The site on this bacterial DUF3221 domain-containing protein posed a problem of mixed chemistry. Its strands present hydrophobic side chains among polar ones, with charged loops alongside, so a binder has to cover nonpolar surface while satisfying the polar groups it buries.

Target sequence: MIPVFALCLLAACSARKEATRPLTPGVEVVQCTLASNREFVGVLFRTTGPERYDPERMEAYLIDEATGEKYPVVRLQRIGRIAEFTTPGEKGVHHVMFRNREGKLKVGSYVTVVIGPGRQERVLIGE

Starting nanobody (VHH): EVQLVESGGGLVQAGGSLRLSCVASGIILSDAWMAWYRQPPGNERDWVATILGSKGYYADSVKGRFTVSRDNAKNTLYLQMNSLEPEDTATYYCWDVARDIWGQGTLVTVSS

In silico complex, binder last:
């Protein structure tokens, strides 16, 4: 018996160009790791494209892929925004923090990172 | 009360090197998210480097020339800057990402 997902993978090779095209502005996660004695999960990211993110209005959270639990963003104390945008454009790295309630997320956990319109699945929490 | 104090800036010729220091008080730096930013004259603050744990991350313009590190025994963050270019001229700031605290900055001037 051949698994259905294996057949889908073979068919997907011929359609991979369409499957890789982004539908909305995205994020590229540079690093995802624990910080401050595991109280936070920190994410460094770039936006893909020239559009400015709206740090005052947008939502952000992590989804623990093992449990479906959401971990909300922590806003910067100085300015009340979720990230410090100091360099517009795609080359800058932006910083965002998520509270790690009860220390449940650990090194080796997989999360989905959602930052405004951008989303990246299968992000590994590293050292 | 948390404070960050930068030092080590100065005038240097192109091709030269400097090491900046950021001394922290009121926090333990060992697992803190720390970053270096710079503000060129008349421009906005630009990201330079970030350290998280033992790993450093760098803006493309400084990659291979700059190294961020920390000395936990001295509670100090460092930025080693090599092969300096005139466009590296800026006031350099350290930043505690989680606490959103900035130092007052240290001026680096690179002349040709």
């Amino acid at each position: 018996m051949i698994p259905v997902f294996a057949l889908c993978l073979l068919a997907a090779c011929s359609a991979r160009k369409e499957a890789t095209r982004p539908l909305t502005p995205g994020v590229e996660v540079v690093q995802c790791t624990l910080a401050s004695n595991r109280e936070f999960v920190g994410v460094l990211f770039r936006t893909t494209g020239p559009e400015r993110y709206d740090p005052e209005r947008m939502e952000a959270y992590l989804i623990d892929e093992a449990t479906g639990e959401k971990y909300p963003v922590v806003r910067l104390q100085r300015i009340g925004r979720i990230a410090e945008f100091t360099t517009p454009g795609e080359k800058g790295v932006h910083h965002v923090m998520f509270r790690n309630r009860e220390g449940k997320l650990k090194v080796g956990s997989y999360v989905t990172v959602v930052i405004g319109p951008g989303r990246q699945e299968r992000v590994l929490i590293g050292e | 009360e948390v404070q960050l104090v930068e030092s080590g800036g100065g005038l240097v010729q192109a091709g030269g090197s400097l090491r900046l220091s950021c001394v922290a008080s009121g926090i333990i730096l060992s697992d803190a998210w720390m970053a270096w930013y710079r503000q060129p004259p008349g421009n906005e603050r630009d990201w330079v480097a970030t350290i998280l744990g033992s790993k450093g991350y760098y803006a493309d313009s400084v990659k291979g020339r700059f190294t961020v590190s920390r000395d936990n025994a001295k509670n100090t963050l460092y930025l080693q800057m090599n092969s300096l270019e005139p466009e590296d001229t800026a006031t350099y700031y350290c930043w505690d990402v989680a606490r959103d605290i900035w130092g007052q900055g240290t001026l680096v001037t690179v002349s040709s």

Residues are numbered sequentially along each chain, without an antibody scheme. All structures and outcomes were computed, and none was tested experimentally.

At the start, binder Trp33 lay across target Gly42, Val43, Leu44, His95 and Met97. The binder's CDR2 loop met target Gln31 and Thr33, while CDR3 reached target Leu76 and Arg78. A script chose each candidate's substitutions and applied them to the running best.

## Candidate 1: position 97

Leucine in place of Val97 in CDR3 lowered predicted affinity. Valine had rested against target His95, whereas the variant could not be placed with confidence. The longer side chain may not have fitted there.

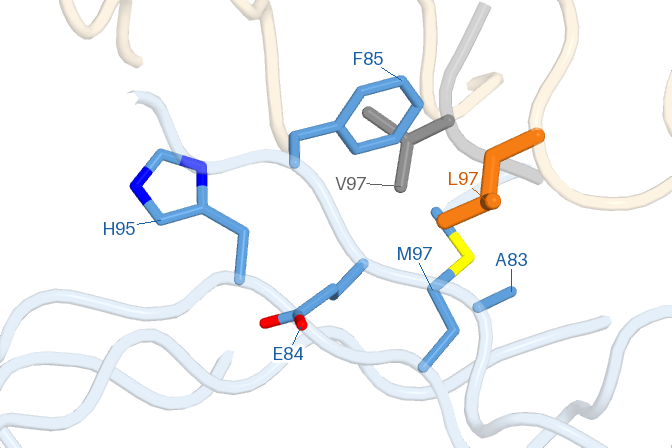
Leucine (new, orange) in place of Val97 (old, gray), with target residues including Phe85, His95 and Met97 in blue. Here and below, any dashes link polar atoms that lie close in one sampled model; the text goes by what most predictions agree on, which may be fewer bonds.

## Candidate 2: position 100

Glutamate in place of Asp100 in CDR3 was predicted to be damaging. Aspartate had touched target Leu76 and engaged target Arg78 through a salt bridge and a hydrogen bond to its backbone. The variant gave no reliable pose, but with charge unchanged, the extra length was the likely cause.

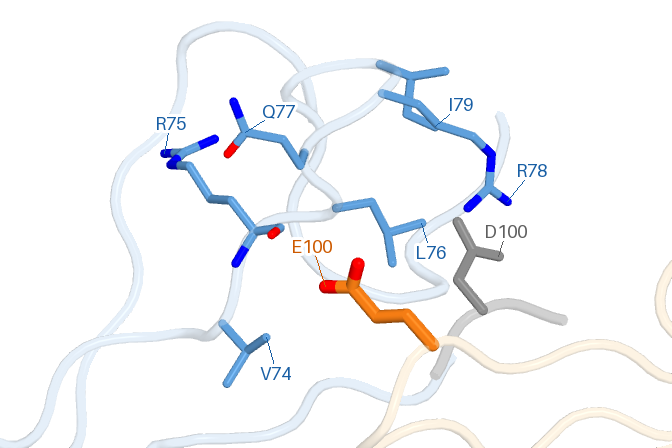
Glutamate in place of Asp100, with target Leu76, Gln77 and Arg78.

## Candidate 3: position 52

With glycine in place of Leu52 in CDR2, the modelled interaction got much stronger. Leucine had leaned on target Thr33, while glycine made a backbone hydrogen bond to target Gln31. Binder Trp33 gained contact with that glutamine and a hydrogen bond to target Thr33, although binder Trp102 left target Glu84. Removing the side chain probably let the loop approach the strand. This became the running best.

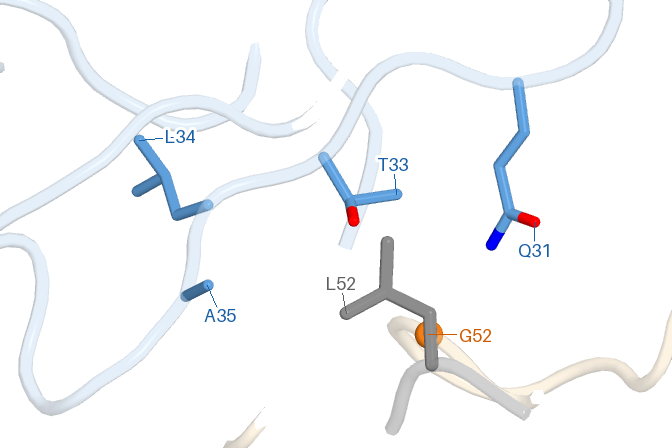
Glycine in place of Leu52, with target Gln31 and Thr33.

## Candidate 4: position 55

Arginine in place of Lys55 in CDR2 left predicted affinity about the same and was not kept. Both positive side chains only grazed target Gln31.

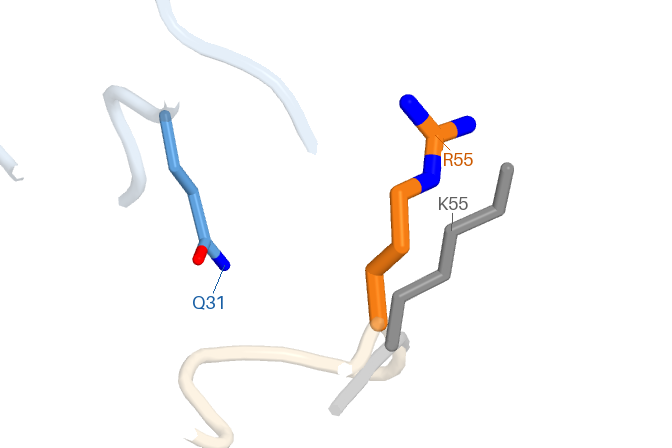
Arginine in place of Lys55, with target Gln31.

## Candidate 5: position 57

Asparagine in place of Tyr57 in CDR2 was predicted to be advantageous and was carried forward. Tyrosine had covered target Val30, Gln31 and Leu44. Asparagine kept the leucine contact and hydrogen-bonded to the glutamine, a natural partner for its amide. The binder also shifted, so that its Ser54 formed a backbone hydrogen bond with target Glu127 and its Ala59 and Asp60 met target Glu90, which may have contributed.

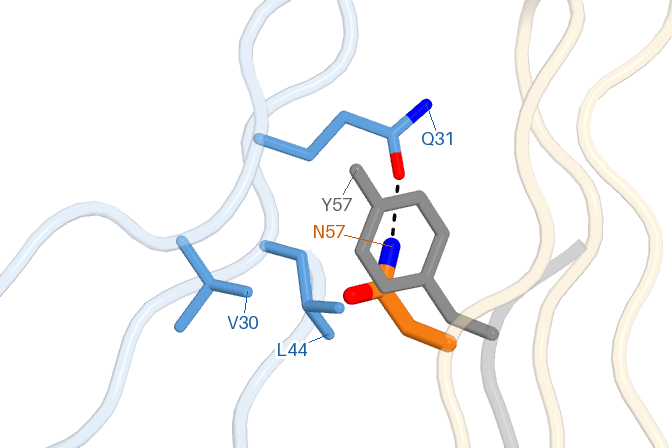
Asparagine in place of Tyr57, with target Val30, Gln31 and Leu44.

## Candidate 6: position 100

Isoleucine in place of Asp100 weakened the modelled interaction. It lay against target Leu76, Ile79 and Arg81, but the salt bridge to target Arg78 disappeared, as did the binder's contacts with target Glu90. Nonpolar packing apparently did not compensate for these losses.

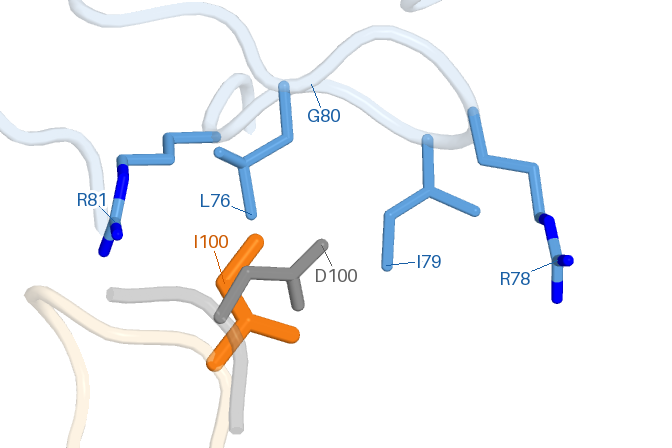
Isoleucine in place of Asp100, with target Leu76, Arg78, Ile79 and Arg81.

## Candidate 7: positions 100 and 101

With arginine in place of Asp100 and tryptophan in place of Ile101, predicted affinity was lower. The arginine touched target Leu76 and Ala83 but lacked the salt bridge to target Arg78, and neither residue at binder position 101 made a lasting contact. Elsewhere, a hydrogen bond to target Ser36 appeared, while contacts with target Glu127 and Phe40 vanished. Charge reversal was a plausible cause but was not tested alone.

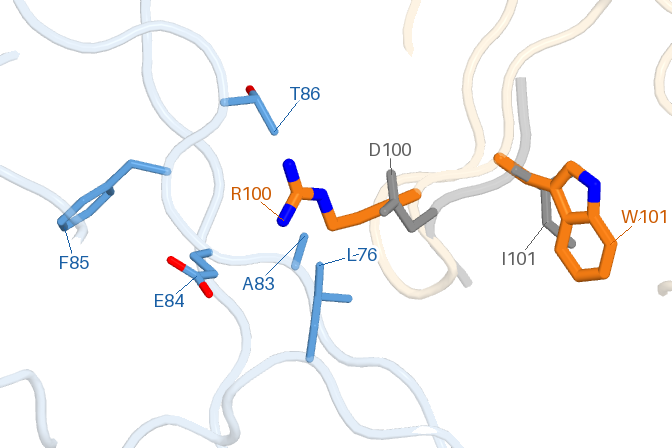
Arginine in place of Asp100 and tryptophan in place of Ile101, with target Leu76, Ala83 and Glu84 and the old binder laid onto the new pose.

## Candidate 8: positions 35 and 59

Methionine in place of Ala35 in CDR1, together with leucine in place of Ala59 in CDR2, was predicted to be severely damaging. Ala35 had brushed target His95, and Ala59 had sat against target Glu90. No dependable pose emerged, so crowding at either position remained only a possibility.

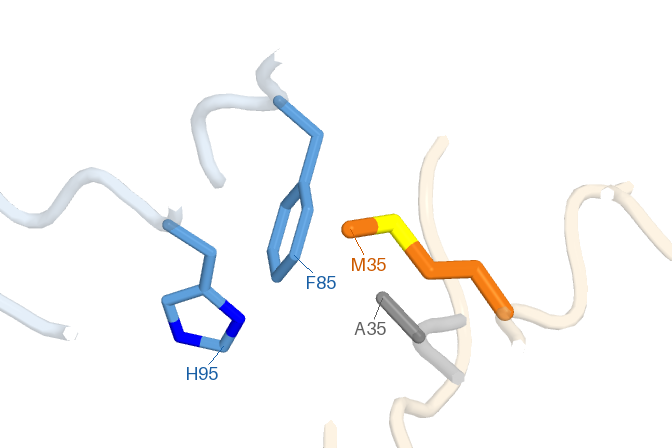
Methionine in place of Ala35, with target Phe85 and His95.

## Candidate 9: positions 33 and 99

Phenylalanine in place of Trp33 in CDR1 and serine in place of Arg99 in CDR3 raised predicted affinity, and both entered the running best. Phenylalanine still covered target Gly42, Val43, Leu44, His95 and Met97, but gave up target Gln31 and Ala35 and traded the hydrogen bond to target Thr33 for packing. Position 99 remained marginal.

Binder Ala35 and Thr50 gained packing against target His95 and Leu44, respectively, while contacts with target Glu90 and Glu127 were lost. The smaller ring may have let its neighbours settle closer, although neither substitution could be credited alone.

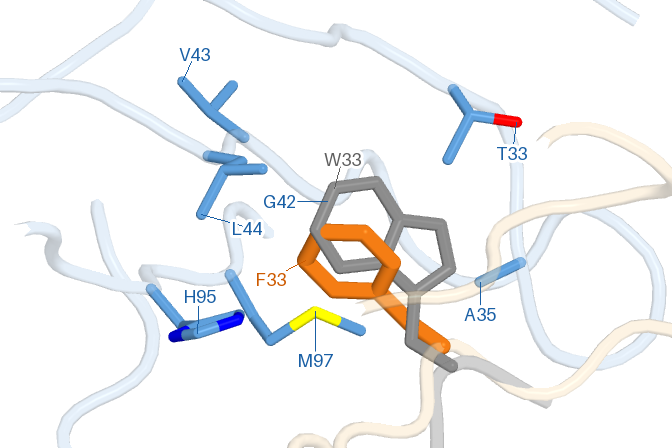
Phenylalanine in place of Trp33, with target Thr33, Leu44, His95 and Met97.

## Candidate 10: position 28

Threonine in place of Ile28 in CDR1 was predicted to be tolerated, without gain, and was not adopted. Neither residue contacted the target consistently.

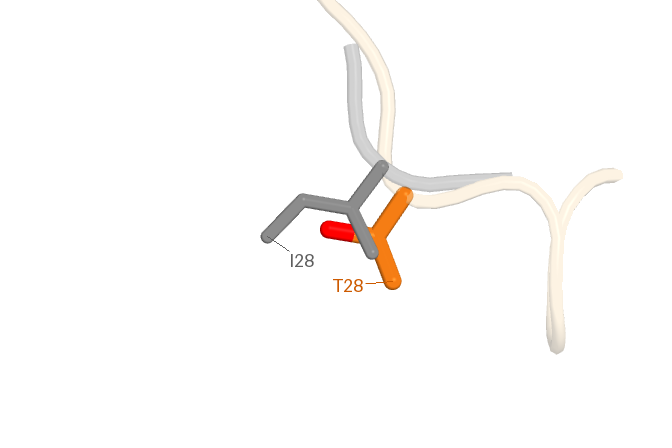
Threonine in place of Ile28, with no target residue close enough to draw.

## Candidate 11: positions 30 and 55

Lysine in place of Ser30 in CDR1 and arginine in place of Lys55 left the modelled interaction about as strong, and neither was kept. Position 30 had no stable contact in either form. Binder Arg55 made a backbone hydrogen bond to target Gln31, and binder Asp46 gained a salt bridge with target Lys91, without evident benefit.

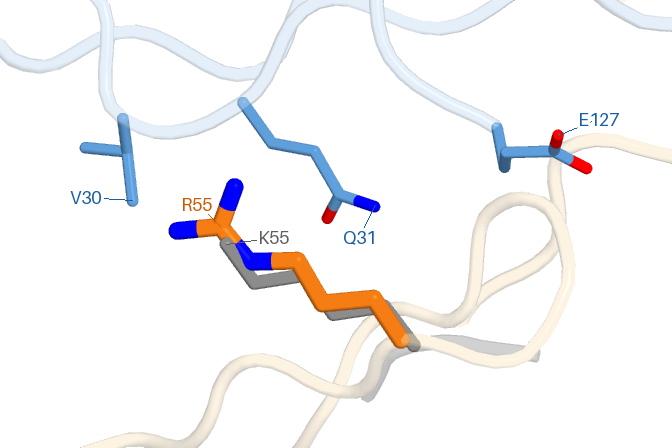
Arginine in place of Lys55, with target Val30, Gln31 and Glu127.

## Candidate 12: position 54

With lysine in place of Ser54 in CDR2, predicted affinity was essentially unchanged, and the running best stood. Serine had scarcely reached target Glu127, whereas lysine formed a salt bridge with it. The attraction may only have repaid the cost of drawing both charges from water.

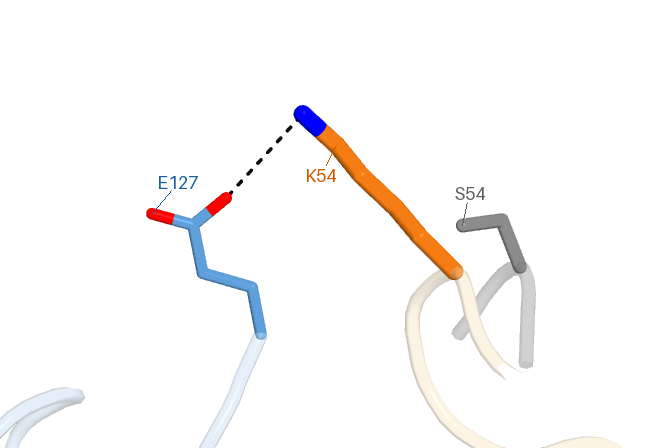
Lysine in place of Ser54, with target Glu127.

## Candidate 13: position 55

Arginine in place of Lys55, tried alone on the current running best, was predicted to be neutral and was not retained. Lysine had skimmed target Val30 and Gln31, while arginine hydrogen-bonded to both and packed against the glutamine. The contacts did not explain why this brought no gain.

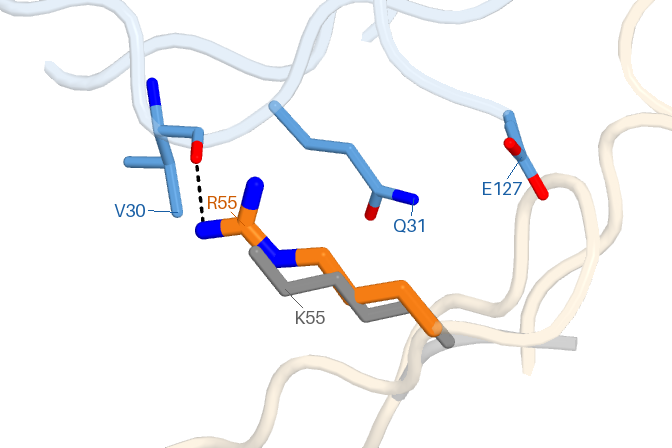
Arginine in place of Lys55, with target Val30, Gln31 and Glu127.

## Candidate 14: position 57

Leucine in place of Asn57 made the modelled interaction much weaker. It retained contact with target Val30 but lost the hydrogen bond to target Gln31, and both it and binder Trp47 lost packing against target Leu44. Since leucine and asparagine are broadly similar in shape, the polar amide probably mattered.

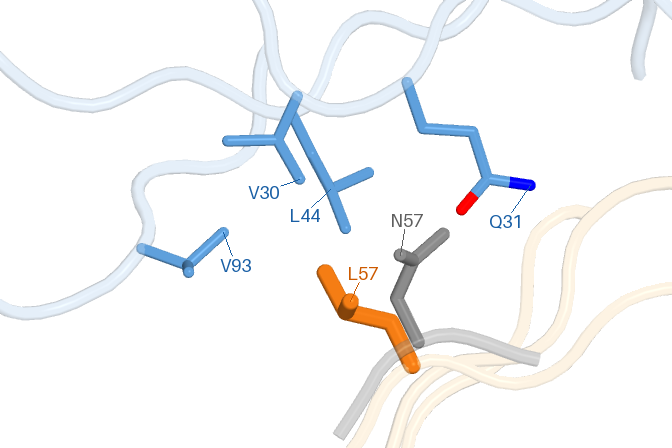
Leucine in place of Asn57, with target Val30, Gln31, Leu44 and Val93.

## Candidate 15: positions 57 and 98

Histidine in place of Asn57 and serine in place of Ala98 in CDR3 gave lower predicted affinity. Histidine covered target Val30, Gln31 and Leu44 without the hydrogen bond, much as tyrosine had just before its replacement. Serine loosened alanine's contact with target Phe40, and binder Ala35 no longer packed against target His95. Either substitution could have been responsible.

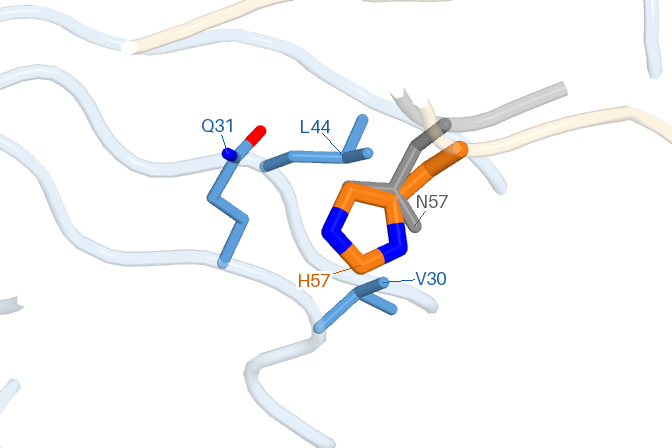
Histidine in place of Asn57, with target Val30, Gln31 and Leu44.

## Candidate 16: position 33

Arginine in place of Phe33 was predicted to be highly damaging. The ring had covered the patch around target Val43, Leu44, His95 and Met97, and the variant could not be positioned reliably. A flexible, charged side chain presumably suited this largely nonpolar surface poorly.

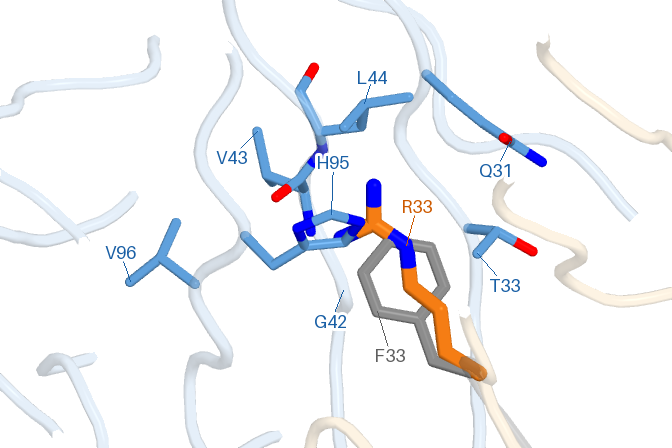
Arginine in place of Phe33, laid onto the earlier design's pose, with target Gly42, Val43, Leu44 and His95.

## The resulting design

Candidate 9 was the best overall, with much higher predicted affinity than the start. It carried the substituted residues Phe33, Gly52, Asn57 and Ser99.

Final sequence: EVQLVESGGGLVQAGGSLRLSCVASGIILSDAFMAWYRQPPGNERDWVATIGGSKGNYADSVKGRFTVSRDNAKNTLYLQMNSLEPEDTATYYCWDVASDIWGQGTLVTVSS

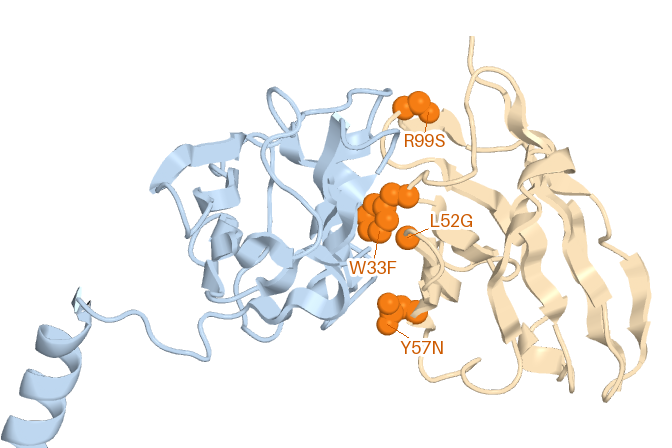
The final complex, with the target pale blue, the binder pale orange and the side chains that differ from the start as orange spheres.

The predictions favored an aromatic ring at binder position 33, over target Leu44, His95 and Met97. Binder Ala35, Tyr37, Thr50, Trp95 and Val97 surrounded that histidine, while binder Trp47 covered target Leu44 and Val93. Binder Asp31 hydrogen-bonded to the target backbone at Ser36 and Asn37, and binder Ala98 met target Phe40. In CDR2, the predictions favored glycine at 52 and a short amide at 57, both hydrogen-bonding to target Gln31. Aspartate fared best at binder position 100, although its salt bridge was not among the final design's main contacts.

The changes to avoid, by these predictions, were arginine at binder position 33, leucine at 52, 57 or 97, replacement of Asp100, and joint enlargement of Ala35 and Ala59. Substitutions at the peripheral positions 28, 30, 54 and 55 were tolerated but gave no expected gain in affinity, even when they added polar contacts.